# Side-chain substitutions in a minibinder against a Massilia VbhA domain

The target was the antitoxin VbhA domain-containing protein from unclassified Massilia.

Target sequence: MKLTEAERLRHVLQMQANFALEGLVPDQTDLKMQADYVLGHVSLRDMLSYAYAYAAAAKANEIDTLRRA

Starting minibinder: SESEDVSDRAASLLRIMSDPEIISIRSSLKSALSSGDTEGALQALEALVDIAEEIEEELEEEEEEDDEEAEERLNALITYILTLIFFFLMRARQ

Computed backbone of the complex, before any changes:
């Protein structure tokens, strides 16, 4: 059965509640991606692809910082 | 009722967290995070997404009475994956 918008909204709201308990505040890019997930425009696999891309960018920045030391 | 809904969700979470394949993936994720192995952590997340997609496909094939426990397990797993993905994205920006 295909996930409904209501089910996807429930997933996002439960995740947001978890972050609120940790005091973490999502930024606007995060909120847009979450909204796109609710609307069915972004899949879990799409989000995973974003995570891979962000991890690669963050690693490159760390390498540059260490080279300057 | 709300009490029954909460009890059902807790039971579904316990069932998904007791699955030997999921236990193994979570152990790999914990290990990768502890050692700073970002690629290993993302591979563990990908394995969880694969499982969620498999459950989703199985539920799409059922047209009679749905397996409500499988739906609740899928919902719990998806919430867990989303939490991990966005935790990862927020950490990556630091």
């Amino acid at each position: 059965m295909k996930l409904t918008e209501a089910e996807r909204l429930r997933h996002v709201l439960q995740m947001q509640a978890n972050f609120a308990l940790e005091g973490l505040v999502p930024d606007q890019t995060d909120l847009k991606m979450q909204a796109d997930y609710v609307l069915g425009h972004v899949s879990l696999r799409d989000m995973l692809s974003y995570a891979y891309a962000y991890a690669a960018a963050a690693k490159a920045n760390e390498i540059d910082t260490l080279r300057r030391a | 009722s709300e009490s029954e809904d909460v009890s059902d969700r807790a039971a579904s979470l316990l069932r998904i967290m007791s699955d030997p394949e999921i236990i193994s993936i979570r152990s790999s994720l914990k290990s990768a995070l502890s050692s700073g192995d970002t690629e290993g952590a993302l591979q563990a997340l990908e394995a969880l997404v694969d499982i969620a997609e498999e459950i989703e496909e199985e539920l799409e094939e059922e047209e009679e009475e749905d397996d409500e426990e499988a739906e609740e397990r899928l919902n719990a797993l998806i919430t867990y994956i989303l939490t991990l993905i966005f935790f990862f994205l927020m950490r990556a920006r630091q």

All structures and binding effects here were predicted rather than measured, so experiments could tell a different story.

## 1. Thr79→Leu

Thr79, on the binder's fourth helix, lay against the target's Gln14 and formed a hydrogen bond with it. With leucine there, computed binding stayed about level.

Leu79 rested on target Gln14 and Met15 but made no hydrogen bond. Extra nonpolar contact may have roughly paid for the lost polar one. The starting design remained the baseline.

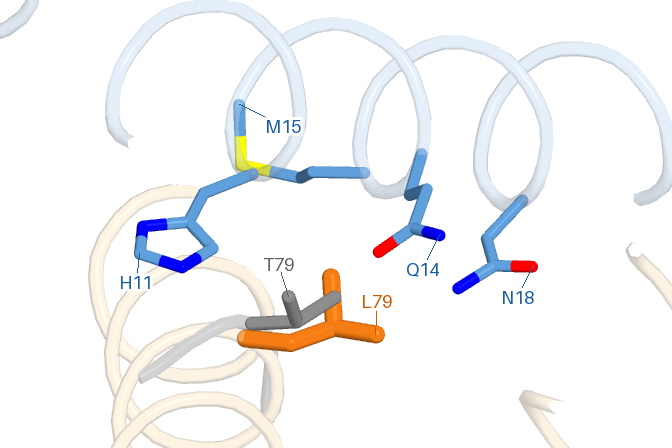
Thr79→Leu beside target His11, Gln14, Met15 and Asn18, with the old side chain in gray, the new one in orange and target residues in blue. These views use one predicted model apiece and draw its polar contacts as dashes; some don't hold up in repeat predictions, and the text doesn't count them.

## 2. Leu82→Tyr

Leu82, in the middle of the binder's fourth helix, nestled among target His11, Met15, Tyr37, Leu44 and Met47. Predicted binding was far weaker with tyrosine, and the substitution was dropped.

Tyr82 kept all those neighbors and also reached target Val12, so missing contacts were not the explanation. More likely, the rigid ring crowded a largely nonpolar pocket that suited leucine, or its hydroxyl was costly to bury. Touching more of the target did not mean fitting it better.

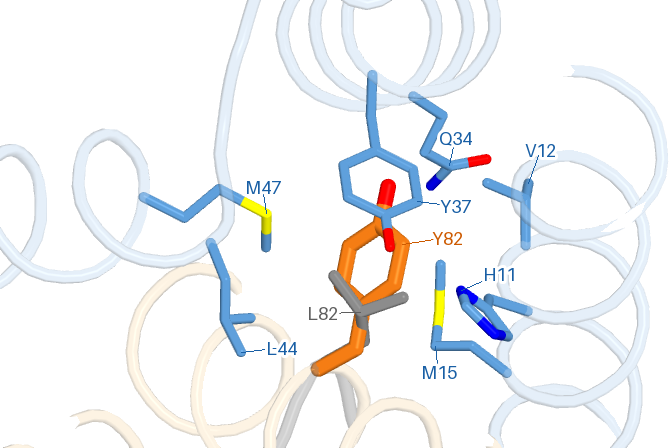
Leu82→Tyr among target His11, Val12, Met15, Gln34, Tyr37, Leu44 and Met47.

## 3. Arg9→Ile/Leu59→Met

Arg9, on the binder's first helix, sat against the target's Arg10, bringing positive charges together. Leu59, on the third helix, formed a backbone-to-backbone hydrogen bond with target Met1. The pair was predicted to be harmless, though no improvement, and was not kept.

Neither Ile9 nor Met59 held a lasting contact with the target. Relief of the charge repulsion may have offset the lost interactions, or both positions may simply have mattered little.

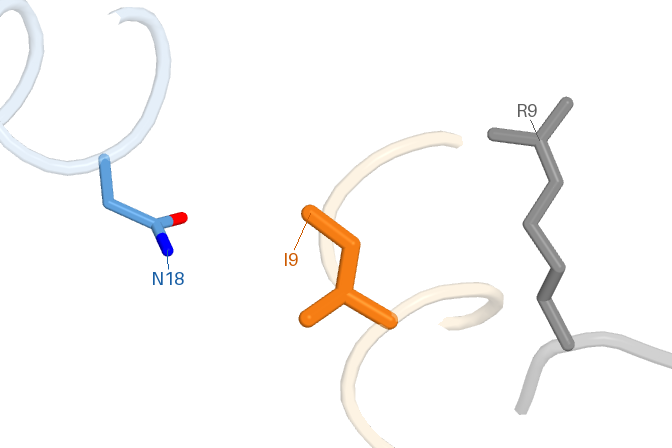
Arg9→Ile with target Asn18, the old binder superimposed on the new pose.

## 4. Glu46→Asp

On the binder's third helix, Glu46 made a salt bridge to target Arg45, leaned on Leu48 and hydrogen-bonded to Tyr52. Shortening it left computed binding essentially unchanged.

Asp46 preserved each of these interactions. The carboxylate apparently could reach its partners from either chain length. The baseline kept its glutamate.

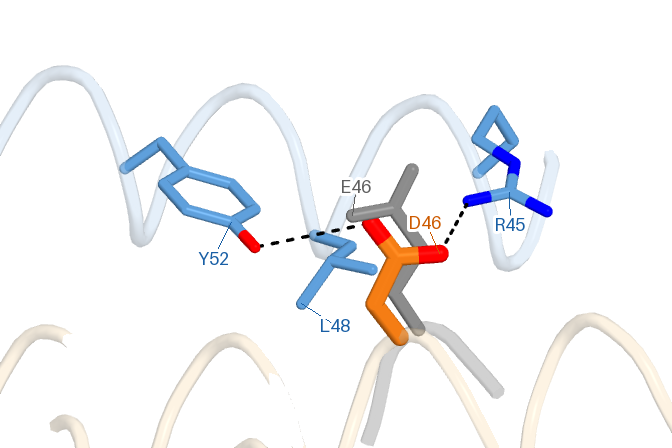
Glu46→Asp next to target Arg45, Leu48 and Tyr52.

## 5. Gln43→Tyr/Glu53→Arg

Both positions lay on the binder's third helix, where Gln43 only grazed target Tyr52 and Glu53 formed a salt bridge with target Arg45. Predicted binding was about as strong as before, and the baseline stood.

Tyr43 likewise only brushed Tyr52, while Arg53 found no stable partner. The charge reversal was probably tolerated because the binder's Glu46 and Asp50 still paired with Arg45.

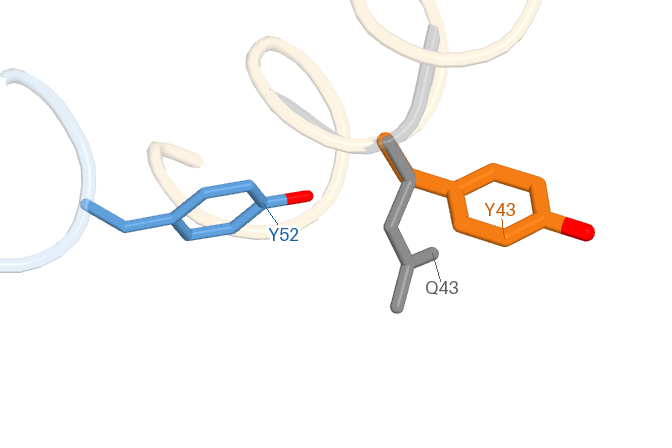
Gln43→Tyr near target Tyr52.

## 6. Glu53→Gln/Phe86→Tyr

This candidate altered the binder's Glu53, a salt-bridge partner of target Arg45, together with Phe86 on the fourth helix. Phe86 was surrounded by target Met15, Phe19, Asp30, Met33, Gln34 and Met47. Computed binding hardly moved, and neither substitution was carried forward.

Gln53 replaced the salt bridge with a hydrogen bond to Arg45, and Tyr86 retained the old ring's neighbors apart from Met33. Keeping the aromatic ring probably preserved the packing, and the polar Asp30 and Gln34 may have made a hydroxyl easier to accommodate than at position 82.

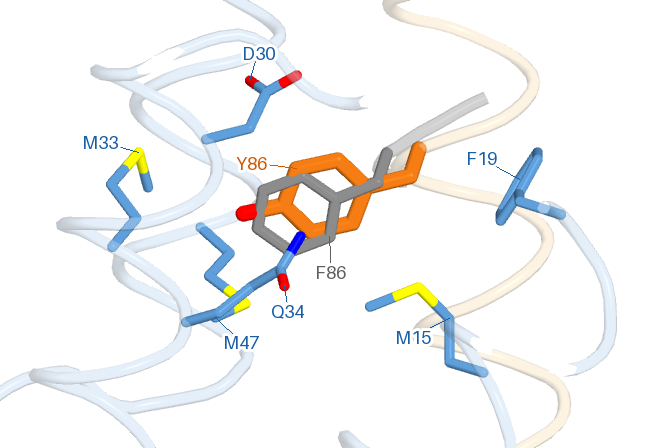
Phe86→Tyr among target Met15, Phe19, Asp30, Met33, Gln34 and Met47.

## 7. Glu56→Leu/Leu59→Glu

Toward the end of the binder's third helix, Glu56 made only glancing contact with target Met1 and Leu3, while Leu59 had its backbone hydrogen bond to Met1. The combination was predicted to be neutral and was set aside.

Leu56 settled against Met1 and Leu3, but Glu59 did not engage the target consistently. The gain and loss may have canceled, or the target's N-terminal loop may have been too mobile to reward either contact.

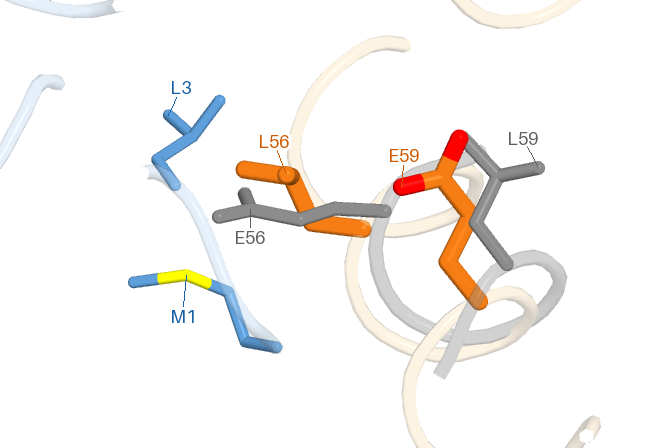
Glu56→Leu/Leu59→Glu beside target Met1 and Leu3.

## 8. Asp8→Phe/Thr83→Gln

Asp8, on the binder's first helix, had no persistent target contact. Thr83, on the fourth, hydrogen-bonded to target Asn18. Computed binding went up, and this candidate became the baseline.

Gln83 kept a hydrogen bond to Asn18 and also packed against Asn18 and target Met15. Its longer side chain plausibly covered more surface while still offering a polar tip. Phe8 stayed off the target, but it could have acted through the binder's own fold or charge. Since neither substitution was tried alone, the gain belonged to the pair.

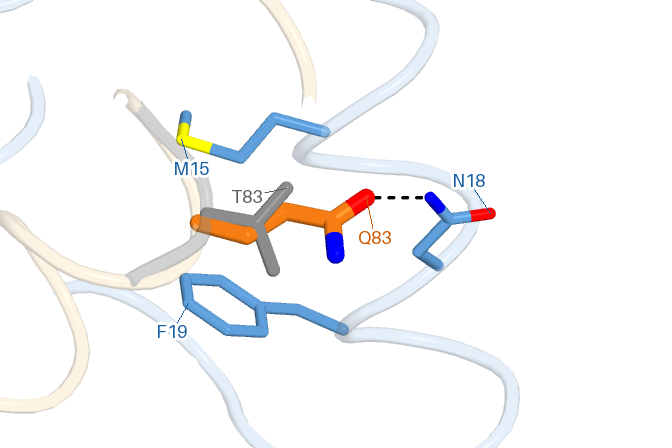
Thr83→Gln alongside target Met15, Asn18 and Phe19.

## 9. Leu42→Ile/Leu59→Glu

Leu42, early in the binder's third helix, touched target Ala51 and Tyr52, and its backbone hydrogen-bonded to Tyr52. Leu59 had no regular target partner in the new baseline. Predicted binding was neither stronger nor weaker to any clear degree, so the pair was not adopted.

Ile42 lay against target Leu48 and Tyr52, and Glu59 just skimmed Met1. Elsewhere, binder Glu46 lost its hydrogen bond to Tyr52, while Phe88 picked up target Ala51 and Ala55. This looked like an even exchange across a patch that could accept either aliphatic shape.

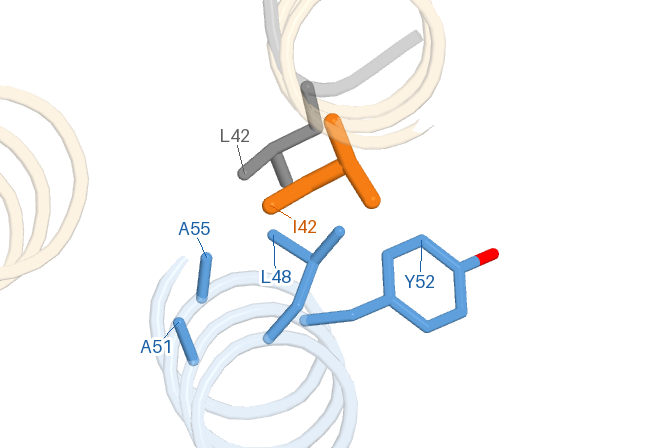
Leu42→Ile near target Leu48, Ala51, Tyr52 and Ala55.

## 10. Glu4→Tyr

Glu4, near the start of the binder's first helix, sat away from the target. The substitution was predicted to be harmless but brought no benefit, and it was left out.

Tyr4 did not reach the target either. A few contacts shifted elsewhere, including the loss of a salt bridge between binder Glu72 and target Arg10, but the new ring presumably was too remote to contribute.

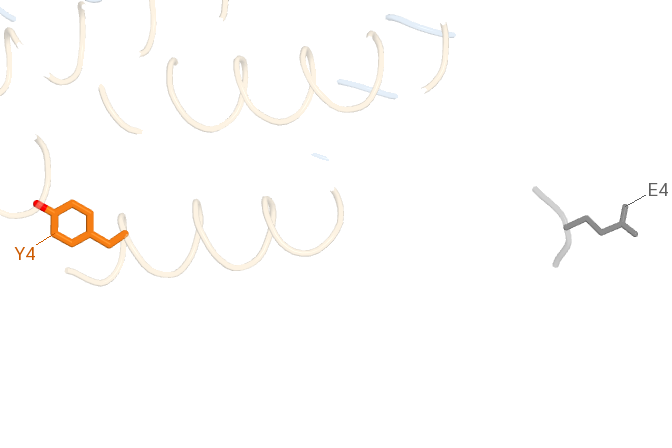
Glu4→Tyr with the old binder overlaid on the new pose and no target residue near enough to draw.

## 11. Ile78→Tyr

Ile78, on the binder's fourth helix, rested against target Leu3, His11 and Leu44. Computed binding held roughly steady with tyrosine, and the baseline did not change.

Tyr78 touched the same residues. Although only a helical turn from Leu82, this site apparently had room for a ring, perhaps because it bordered the target's N-terminal loop and was less enclosed.

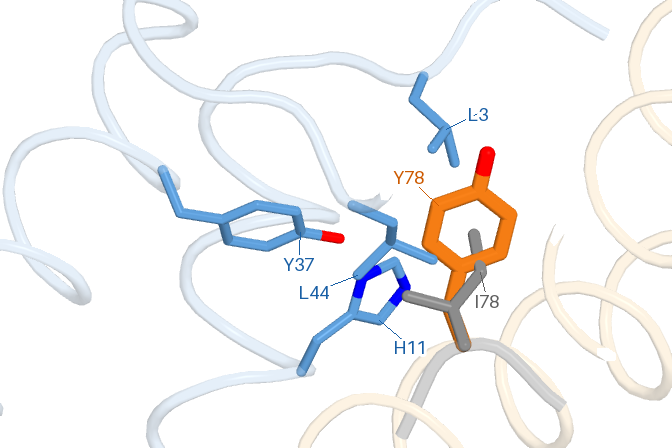
Ile78→Tyr beside target Leu3, His11, Tyr37 and Leu44.

## 12. Glu71→Tyr

Early in the binder's fourth helix, Glu71 sat close to the target's Glu7, another negative charge. Replacing it made little difference to predicted binding, so the glutamate stayed.

Tyr71 removed the like-charge pairing but formed no dependable contact of its own. The repulsion had probably been mild, as it often is between exposed charges screened by water.

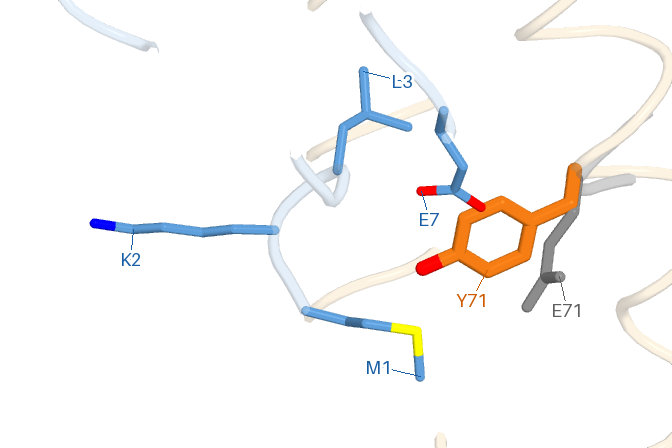
Glu71→Tyr near target Met1, Lys2, Leu3 and Glu7.

## 13. Leu84→Arg

Leu84 lay on the binder's fourth helix without any sustained contact with the target. Predicted binding was stronger with arginine, and the substitution joined Phe8 and Gln83 in the baseline.

Arg84 only just reached target Glu22. Attraction between their opposite charges could have helped, although no salt bridge formed. Binder Gln83 also gained contact with target Phe19, and Phe88 with Ala51, while some contacts elsewhere were lost. These small changes did not fully explain the gain.

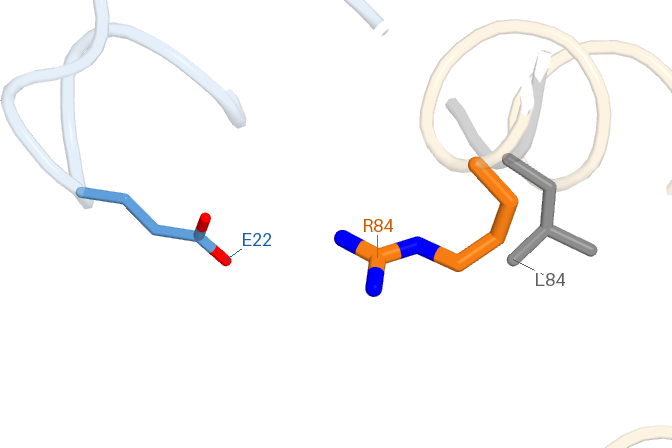
Leu84→Arg with target Glu22.

## 14. Phe86→Lys

The binder's Phe86 still filled the site formed by target Met15, Phe19, Asp30, Met33, Gln34 and Met47. With lysine in its place, computed binding went down sharply, and the candidate was discarded.

Lys86 made a salt bridge to Asp30 and still touched Met15 and Phe19, but it lost Met33, Gln34 and Met47. The neighboring binder residue Phe87 also let go of target Leu24. A slim, charged chain probably left the pocket underfilled and paid a price for shedding water, which the salt bridge could not recover. The earlier tolerance of tyrosine fitted a preference for a ring here.

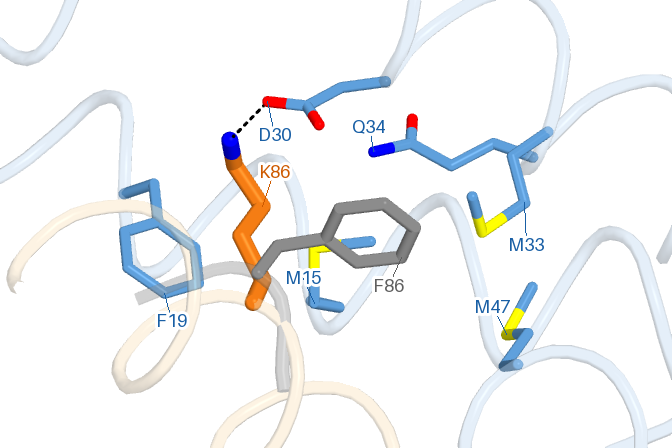
Phe86→Lys among target Met15, Phe19, Asp30, Met33, Gln34 and Met47.

## 15. Asn75→Phe

Asn75, on the binder's fourth helix, lay against target Arg10 and His11 and hydrogen-bonded to His11. The substitution was predicted to be harmful and was not retained.

Phe75 touched Arg10, His11 and now Gln14, but the hydrogen bond was gone. Binder Leu82 also lost contact with target Tyr37. A bulky nonpolar ring was probably a poor match for this polar stretch of helix, and it may have disturbed the packing nearby.

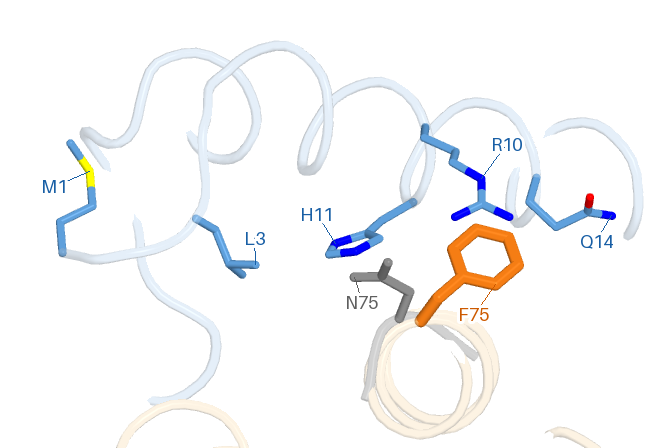
Asn75→Phe near target Met1, Leu3, Arg10, His11 and Gln14.

## 16. Glu4→Tyr/Phe86→Lys

This candidate combined a change at the binder's Glu4, which did not touch the target, with one at Phe86, whose ring sat among target Met15, Phe19, Asp30, Met33, Gln34 and Met47. Predicted binding was weaker, and the baseline was kept.

Tyr4 again stayed clear of the target, while Lys86 again paired with Asp30 and lost Met33, Gln34 and Met47. The missing ring was the likely cause. The drop was smaller than with Phe86→Lys alone, a difference the contacts did not account for.

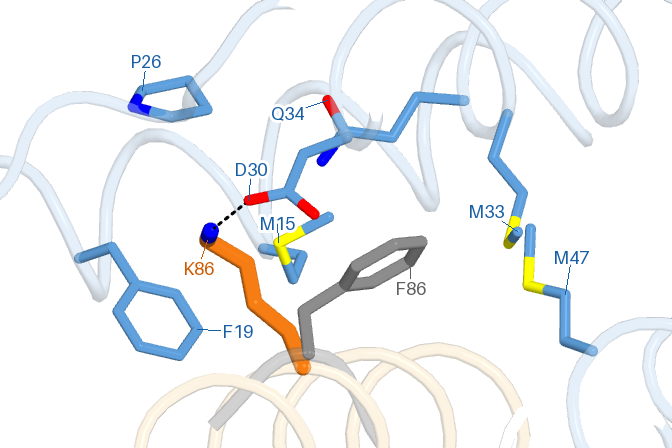
Phe86→Lys with target Met15, Phe19, Pro26, Asp30, Met33, Gln34 and Met47.

## The resulting design and what the target favors

The best design was candidate 13, carrying Asp8→Phe/Thr83→Gln/Leu84→Arg. Its predicted binding was far stronger than that of the starting design, and its interface was modelled with confidence.

Final sequence: SESEDVSFRAASLLRIMSDPEIISIRSSLKSALSSGDTEGALQALEALVDIAEEIEEELEEEEEEDDEEAEERLNALITYILQRIFFFLMRARQ

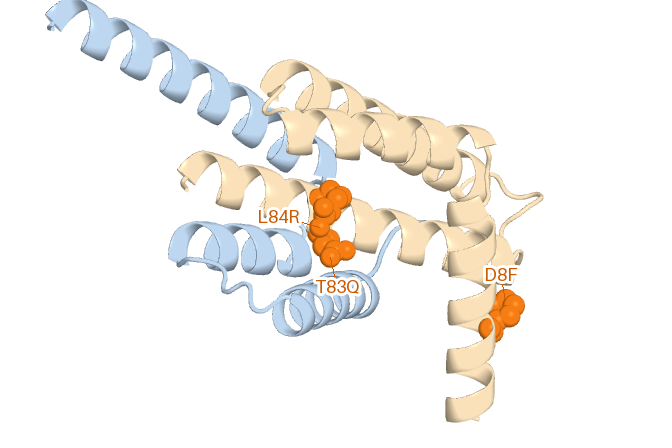
The whole final complex, with the target in pale blue, the binder in pale orange and side chains that differ from the start as orange spheres.

The predictions favor a binder whose fourth helix fits closely against the target's nonpolar surface around Met15, Phe19, Leu44 and Met47. Binder position 82 suits leucine, and position 86 an aromatic ring, with phenylalanine retained and tyrosine apparently tolerated. Binder Ile81, Ile85, Phe87, Leu89 and Met90 extend this surface, and Arg93 pairs with target Asp27 and Asp30, though none of these was varied.

Around that core, the predictions favor a small hydrogen-bonding side chain at binder position 75 for target His11, and arginine at 84 near target Glu22. Glutamine at 83, facing target Asn18, is also favored, with the caveat that it arrived together with Phe8. On the binder's third helix, acidic residues at 46, 50 and 53 meet target Arg45, although 46 can be shortened and 53 appears dispensable. Binder positions 4, 9, 42, 43, 56, 59, 71, 78 and 79 accepted the substitutions tried with little computed effect.

The changes to avoid, by these predictions, are a bulky tyrosine in the pocket at 82, a large nonpolar ring in place of the hydrogen bond at 75, and giving up the ring at 86 for a charged side chain, even one that gains a salt bridge.